# Substitutions in a minibinder against NifW

The binder covered a mostly helical surface of the nitrogenase-stabilizing/protective protein NifW, where nonpolar side chains lay beside lysine, arginine and asparagine. The binder itself was a helical protein of 68 residues. All structures, and all verdicts on binding, were computed rather than measured.

Target sequence: MSFTNIQSKLAEFTAIEQVFEYFEVEFDSKFVEEYRLPLLKRFNGYLIMQKPEDWFAARRVLRNAYCKVQRGRLDPHTRSACRGCTSCIRR

Starting binder sequence: SRLDREVEELKRFLRRHPEVFGEERVRAALDKVESEDLSAEEKLEALLDVVGSFKSWAAFMAAIAADQ

Folding the sequences together gives this model.
């Protein structure tokens, strides 16, 4: 199972920034510093729930967790006022 | 519903690996979510708070691997 190899690699990391770098997911360093615990919470939870089987699936899990935390920090009114924010919604 | 499935998956994982997160913390969270006063989303958030409180990253990743 290729995720088993990824799990071994992930276990070596000491900071979530290393996880973003490993999966080649762009991130804002200041945001990650500020929201480290919410990001870990979401990523860990999504790993449990979605059980990604390869590097690409795990990368998607990380990206989804990052996006979820970003959206959770904007109130619904502010997101509605930002046309770019609606691009994540189907059509 | 999807939220209900996600809640059950987190509950299953926490029951299987209570030592990773702290046995008392796991018991308290499981008791709380079995209450009828919480919505599915509130249950999910309560369980996620426990998942974020792991003792070590290596222990968490070992639990993920074992649960496969």
């Amino acid at each position: 199972m290729s995720f088993t190899n990824i799990q071994s690699k992930l276990a070596e990391f000491t900071a979530i920034e290393q996880v973003f770098e490993y999966f080649e997911v762009e991130f804002d360093s200041k945001f990650v510093e500020e929201y480290r615990l919410p990001l870990l919470k979401r990523f860990n939870g999504y790993l449990i729930m979605q059980k990604p089987e390869d590097w690409f699936a795990a990368r998607r899990v990380l990206r989804n967790a990052y996006c979820k935390v970003q959206r959770g920090r904007l109130d619904p009114h502010t997101r509605s006022a930002c046309r770019g924010c609606t691009s994540c919604i189907r059509r | 519903s999807r939220l209900d499935r996600e809640v059950e998956e987190l509950k299953r994982f926490l029951r299987r690996h209570p030592e990773v997160f702290g046995e008392e913390r796991v018991r308290a969270a499981l008791d709380k979510v079995e209450s009828e006063d919480l919505s599915a989303e509130e249950k999910l958030e309560a369980l996620l708070d426990v998942v974020g409180s792991f003792k070590s990253w290596a222990a968490f990743m070992a639990a993920i691997a074992a649960d496969q």

Each design was made from the current lead, initially the starting binder, and compared with it. All substitutions were in the binder.

Design 1. Glutamate 6 to valine and phenylalanine 13 to tyrosine altered two residues of helix 1 that rested against target Met49 and Ile48, respectively. The pair was predicted to impair binding severely. No reliable complex emerged, so there were no new contacts to inspect, and neither substitution could be blamed alone.

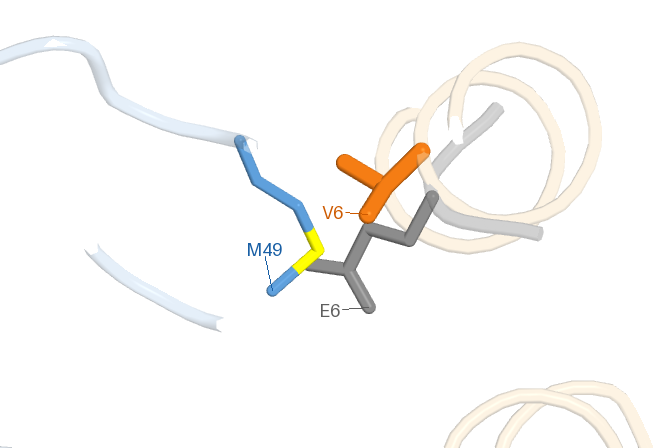
Glutamate 6 to valine beside target Met49, with the old side chain in gray, the new one in orange and the target in blue. Dashes in these pictures mark polar contacts in a single prediction; the description keeps to bonds found in a majority of the models.

Design 2. Tryptophan 57 to histidine replaced a helix 4 residue that lay against target Leu10, Ala11 and Phe43 and hydrogen-bonded to the Leu10 backbone. The modelled interaction got weaker. Histidine only grazed target Leu10, Ala11 and Phe13, although binder Leu48 gained contact with target Gly45. The smaller, more polar ring probably could not both fill the site and reach the backbone.

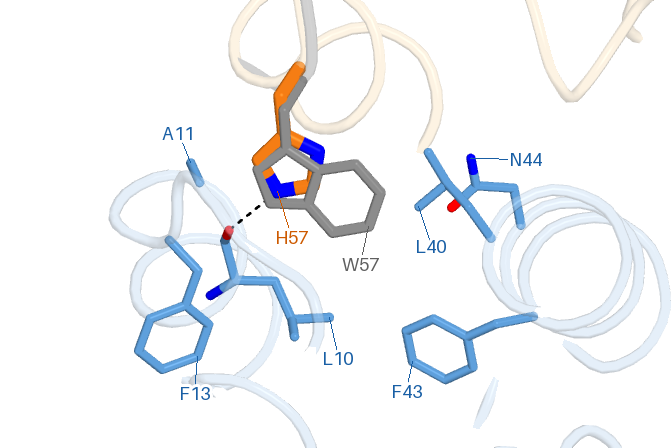
Tryptophan 57 to histidine among target Leu10, Ala11, Phe13 and Phe43.

Design 3. Phenylalanine 60 to methionine exchanged a ring in helix 4 that sat against target Asn44 and Ile48. Predicted binding was about the same, and the substitution was not kept. Methionine held both contacts, while binder Phe54 reached target Leu40 and binder Gln68 reached target Phe3 and Lys51. A flexible nonpolar chain could apparently stand in for the ring.

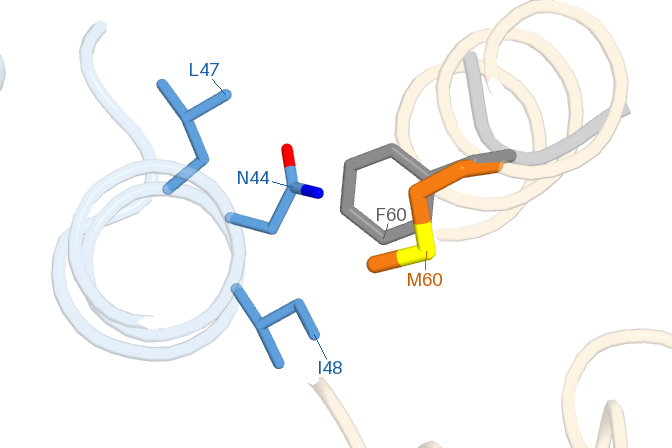
Phenylalanine 60 to methionine with target Asn44, Leu47 and Ile48.

Design 4. Glutamate 9 to aspartate shortened a helix 1 residue that touched target Met49 and formed a salt bridge with target Lys51. The modelled interaction held roughly steady, leaving the current lead in place. Aspartate lost the bridge and merely brushed target Ile48 and Met49, while binder Phe54 met target Leu40. The bridge seemed to contribute little here.

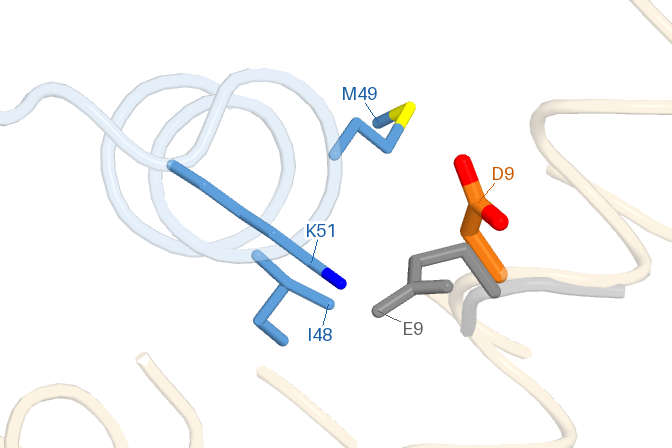
Glutamate 9 to aspartate near target Ile48, Met49 and Lys51.

Design 5. Phenylalanine 13 to leucine changed the helix 1 residue that leaned on target Ile48. This design was much less likely to bind, by the model, and could not be placed on the target with confidence. Since leucine is also nonpolar, the size or flat shape of the ring probably mattered, either at the interface or within the binder's fold.

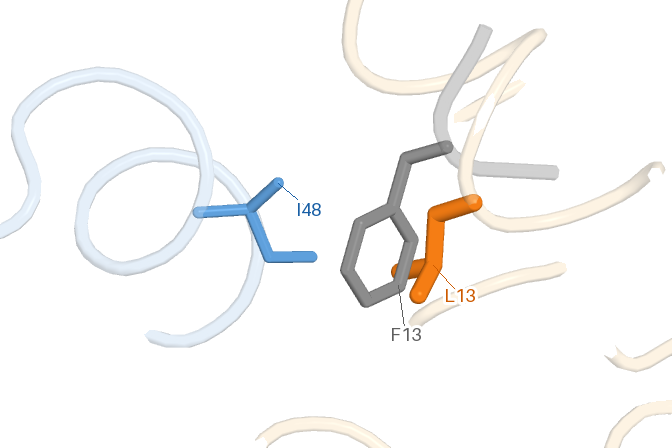
Phenylalanine 13 to leucine beside target Ile48.

Design 6. Glutamate 6 to leucine came with glutamate 45 to glutamine. Binder Glu6 had touched target Met49, and binder Glu45, in helix 3, had formed salt bridges with target Lys41 and Arg42. The design was predicted to bind worse. Leu6 still met the methionine, but Gln45 had no stable partner. Binder Leu10 also lost target Met49, and binder Asp67 gained target Lys51. Lost charge pairing was a plausible cause, though neither substitution was tested alone.

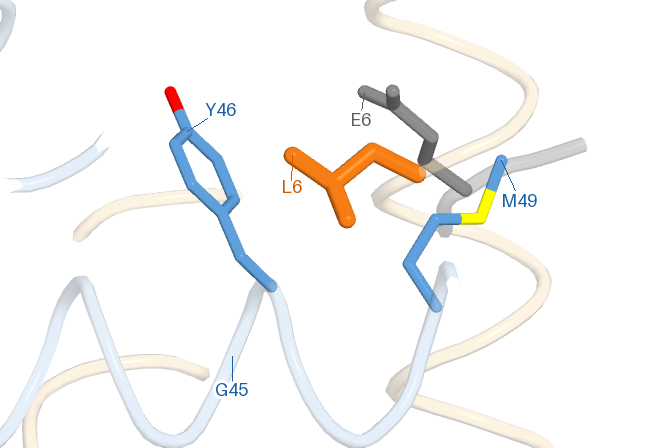
Glutamate 6 to leucine with target Gly45, Tyr46 and Met49.

Design 7. Aspartate 49 to leucine replaced a helix 3 residue that formed a salt bridge with target Lys41. The substitution was predicted to impair binding. Leucine hardly reached the lysine, and binder Trp57 lost its packing against target Leu10. The positively charged lysine apparently favored an acidic partner at this position.

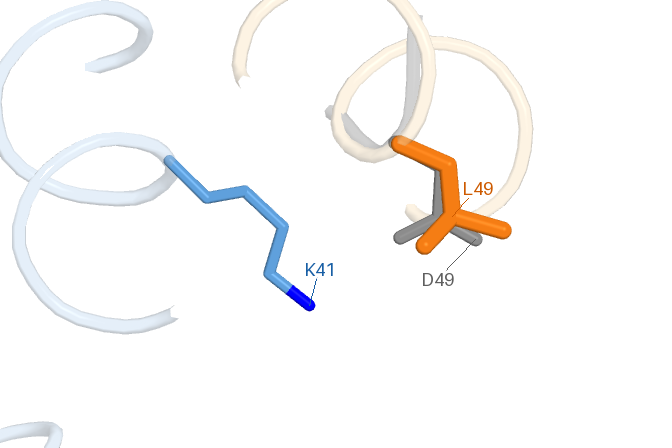
Aspartate 49 to leucine beside target Lys41.

Design 8. Phenylalanine 13 to isoleucine and phenylalanine 60 to glutamine replaced two rings that contacted target Ile48, the second also touching target Asn44. The modelled interaction became far weaker, with no dependable bound arrangement. Reduced nonpolar cover around that isoleucine may have been responsible, but the two effects could not be separated.

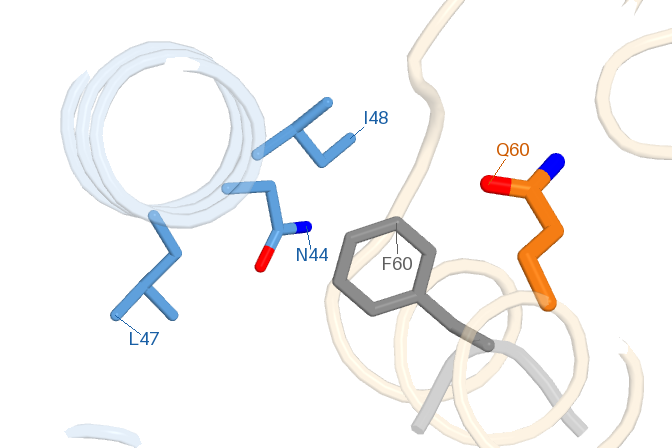
Phenylalanine 60 to glutamine with target Asn44, Leu47 and Ile48.

Design 9. Leucine 48 to lysine changed a helix 3 residue that lay along target Lys41. The design was predicted to bind far worse, and its position on the target was uncertain. A likely reason was that a positive charge had replaced a nonpolar contact beside target Lys41 and Arg42, both positive themselves.

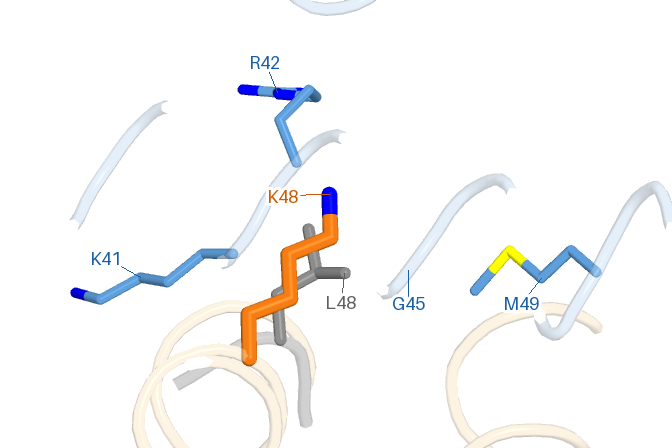
Leucine 48 to lysine among target Lys41, Arg42, Gly45 and Met49.

Design 10. Phenylalanine 60 to proline altered the helix 4 contact with target Asn44 and Ile48. Binding became much less likely, by the model, and no trustworthy complex was obtained. Proline lacks the backbone hydrogen that a helix uses for bonding, so it probably distorted helix 4 as well as removing a large contact surface.

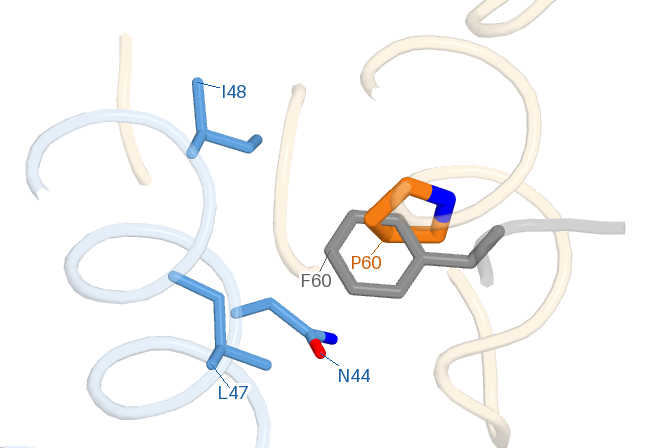
Phenylalanine 60 to proline near target Asn44, Leu47 and Ile48.

Design 11. Glutamate 9 to threonine was paired with leucine 48 to isoleucine. The glutamate had touched target Met49 and bridged to target Lys51, and the leucine had rested on target Lys41. Predicted binding was essentially unchanged, and neither substitution was carried forward. Thr9 met target Ile48, the new isoleucine met target Lys41 and Arg42, and binder Glu45 lost its bridge to that lysine. Keeping position 48 nonpolar may explain why isoleucine was tolerated where lysine was not.

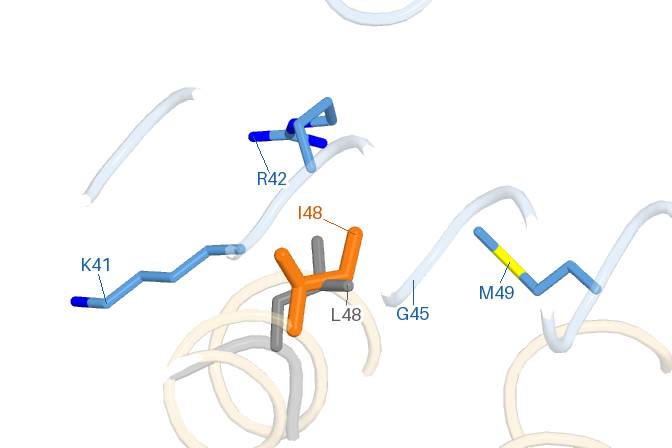
Leucine 48 to isoleucine among target Lys41, Arg42, Gly45 and Met49.

Design 12. Leucine 44 to methionine changed a helix 3 residue in marginal contact with target Met49. It was predicted to improve binding, and this design became the current lead. The longer side chain settled against target Met49, plausibly filling space that leucine had left. Binder Val51, Phe54 and Trp57 gained contacts with target Lys41, Leu40 and Phe13, respectively. However, binder Glu45 lost its bridge to target Lys41, Val51 left target Ile48, and Trp57 lost its backbone hydrogen bond.

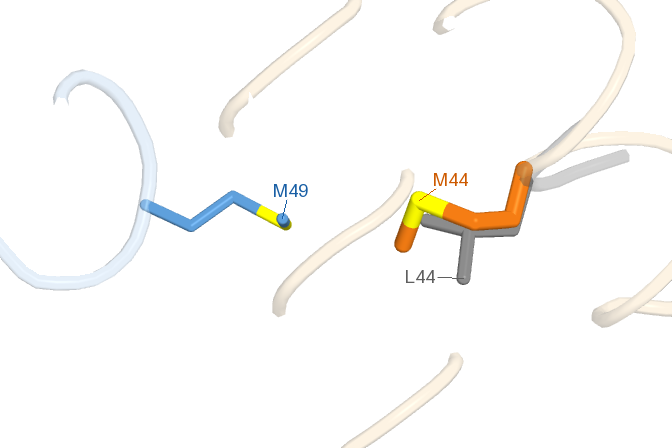
Leucine 44 to methionine beside target Met49.

Design 13. Alanine 65 to threonine enlarged a helix 4 residue that lightly touched target Gln7. The design was predicted to bind worse than the current lead. Threonine pressed against that glutamine and hydrogen-bonded to it. Binder Trp57 regained its bond to target Leu10 but left target Phe13 and Thr14, and binder Val51 moved from target Lys41 to Ile48. These contacts did not explain the result, though threonine's lower preference for helices may have contributed.

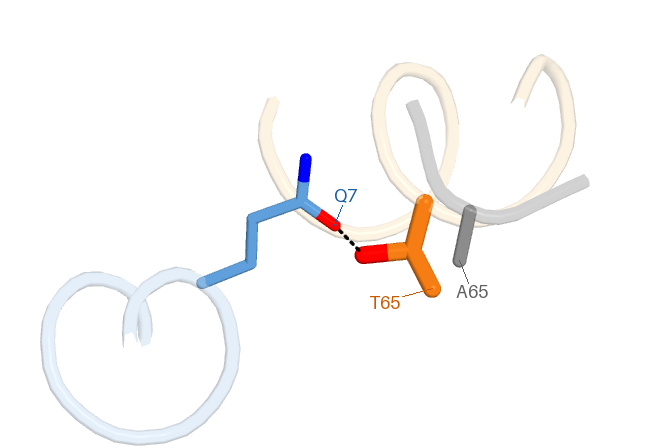
Alanine 65 to threonine beside target Gln7.

Design 14. Glutamate 9 to isoleucine replaced a residue that touched target Met49 and Lys51 and formed a salt bridge with the latter. The modelled interaction weakened. Isoleucine lay against target Ile48 and Met49, binder Val51 regained target Ile48, and binder Asp67 took up a bridge to target Lys51. Earlier designs had tolerated losing the Glu9 bridge, so the contacts offered no clear cause.

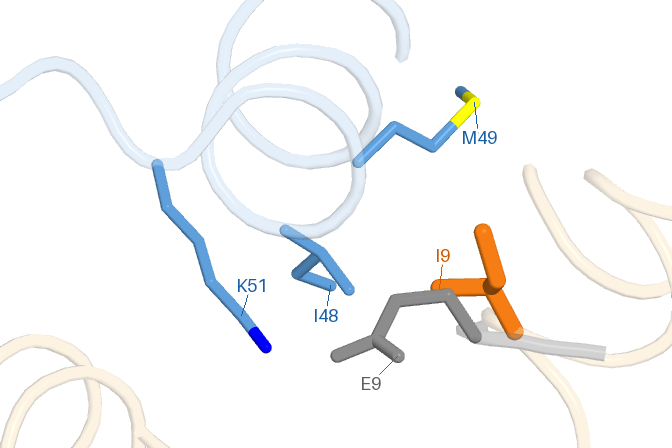
Glutamate 9 to isoleucine near target Ile48, Met49 and Lys51.

Design 15. Serine 53 to glutamine and phenylalanine 54 to proline changed the loop before helix 4, where serine had grazed target Leu37 and phenylalanine had rested on target Leu40. The design was predicted to bind better and became the current lead, retaining Met44. Gln53 made fuller contact with target Leu37, while Pro54 only skimmed target Asn44. Binder Val51 shifted from target Lys41 to Ile48, and binder Trp57 recovered its bond to the target Leu10 backbone while leaving target Phe13 and Thr14. Glutamine's reach, a stiffer loop, or both could have helped.

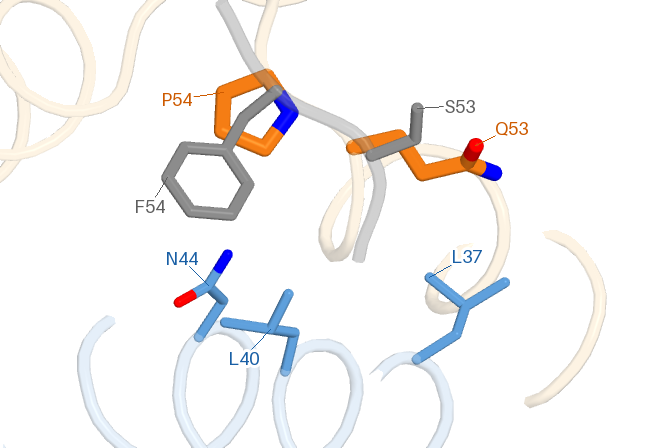
Serine 53 to glutamine and phenylalanine 54 to proline with target Leu37, Leu40 and Asn44.

Design 16. Glutamate 9 to isoleucine was repeated on the current lead, in which the glutamate's only contact was its salt bridge to target Lys51. Predicted binding stayed about level, and the substitution was not kept. Isoleucine touched target Ile48 instead. Comparison with design 14 suggested that its effect depended on the rest of the binder.

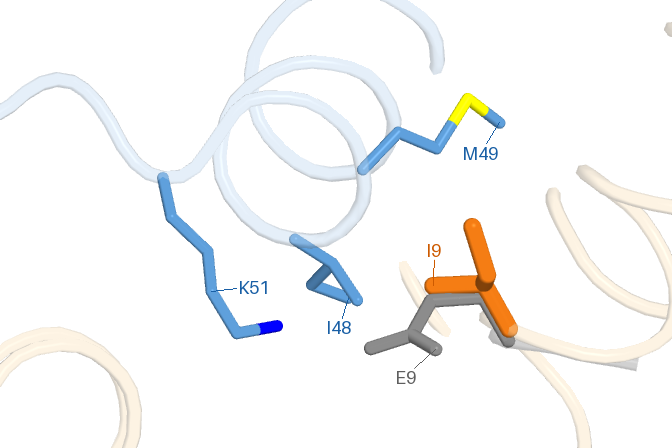
Glutamate 9 to isoleucine with target Ile48, Met49 and Lys51.

Design 17. Glutamine 53 to isoleucine changed the loop residue lying against target Leu37. This design was less likely to bind, by the model. Isoleucine found no lasting contact, and binder Val51 lost its packing with target Asn44. Although more hydrophobic, the shorter, branched side chain perhaps lacked the reach or suited the loop's shape poorly.

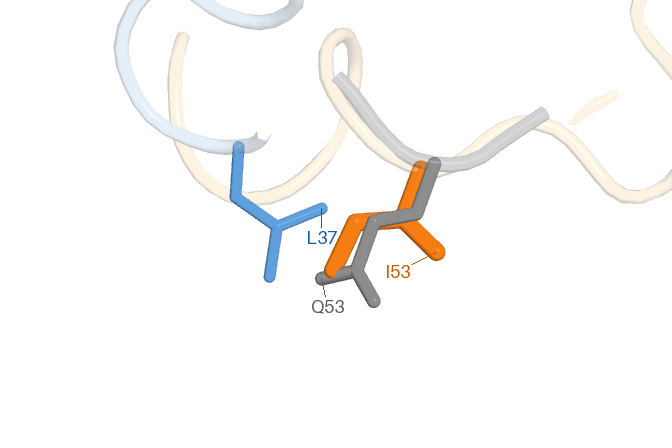
Glutamine 53 to isoleucine beside target Leu37.

Design 18. Methionine 61 to valine shortened a helix 4 residue that contacted target Gln7, Leu10 and Ala11. The modelled interaction got stronger, and the substitution was kept. Valine touched the same residues, so the contacts did not account for the gain. A compact side chain may have fitted with less loss of flexibility.

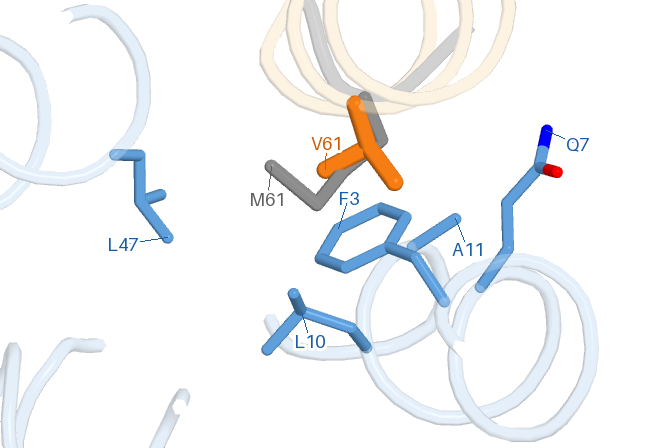
Methionine 61 to valine among target Phe3, Gln7, Leu10, Ala11 and Leu47.

Design 18 was the best overall and was predicted to bind far better than the starting binder. It carried leucine 44 to methionine, serine 53 to glutamine, phenylalanine 54 to proline and methionine 61 to valine.

Final binder sequence: SRLDREVEELKRFLRRHPEVFGEERVRAALDKVESEDLSAEEKMEALLDVVGQPKSWAAFVAAIAADQ

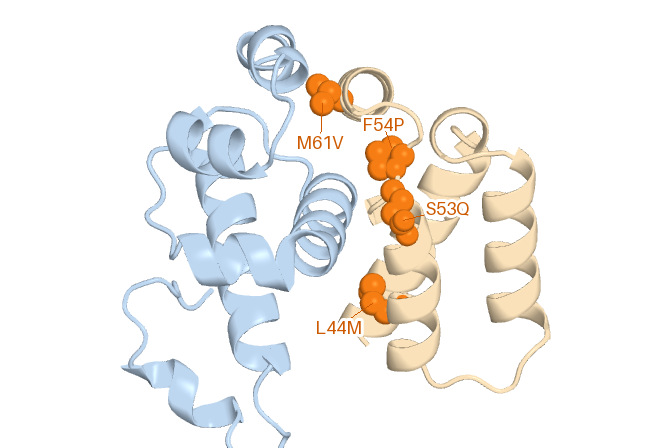
The final complex, with the target in pale blue, the binder in pale orange and the side chains that differ from the start as orange spheres.

The predictions favored nonpolar cover over target Ile48 and Met49, supplied by binder Leu10, Phe13, Met44, Val51, Phe60 and Ile64, of which Leu10, Val51 and Ile64 were never varied. Binder position 13 did best with phenylalanine, position 44 preferred methionine to leucine, and position 60 accepted phenylalanine or methionine. Against target Leu10 and Ala11, the favored binder residues were a large, hydrogen-bonding tryptophan at 57 and a compact valine at 61.

Beside target Lys41 and Arg42, the predictions favored a nonpolar residue at binder position 48 and an acidic one at 49, with less certain support for an acid at 45. The binder's loop did best with Gln53 and Pro54 together. Position 9 was usually tolerant, though nothing improved on glutamate. The single substitutions most strongly disfavored were leucine at 13, lysine at 48 and proline at 60. Histidine at 57, leucine at 49, isoleucine at 53 and threonine at 65 were also predicted to impair binding, the last despite an added hydrogen bond.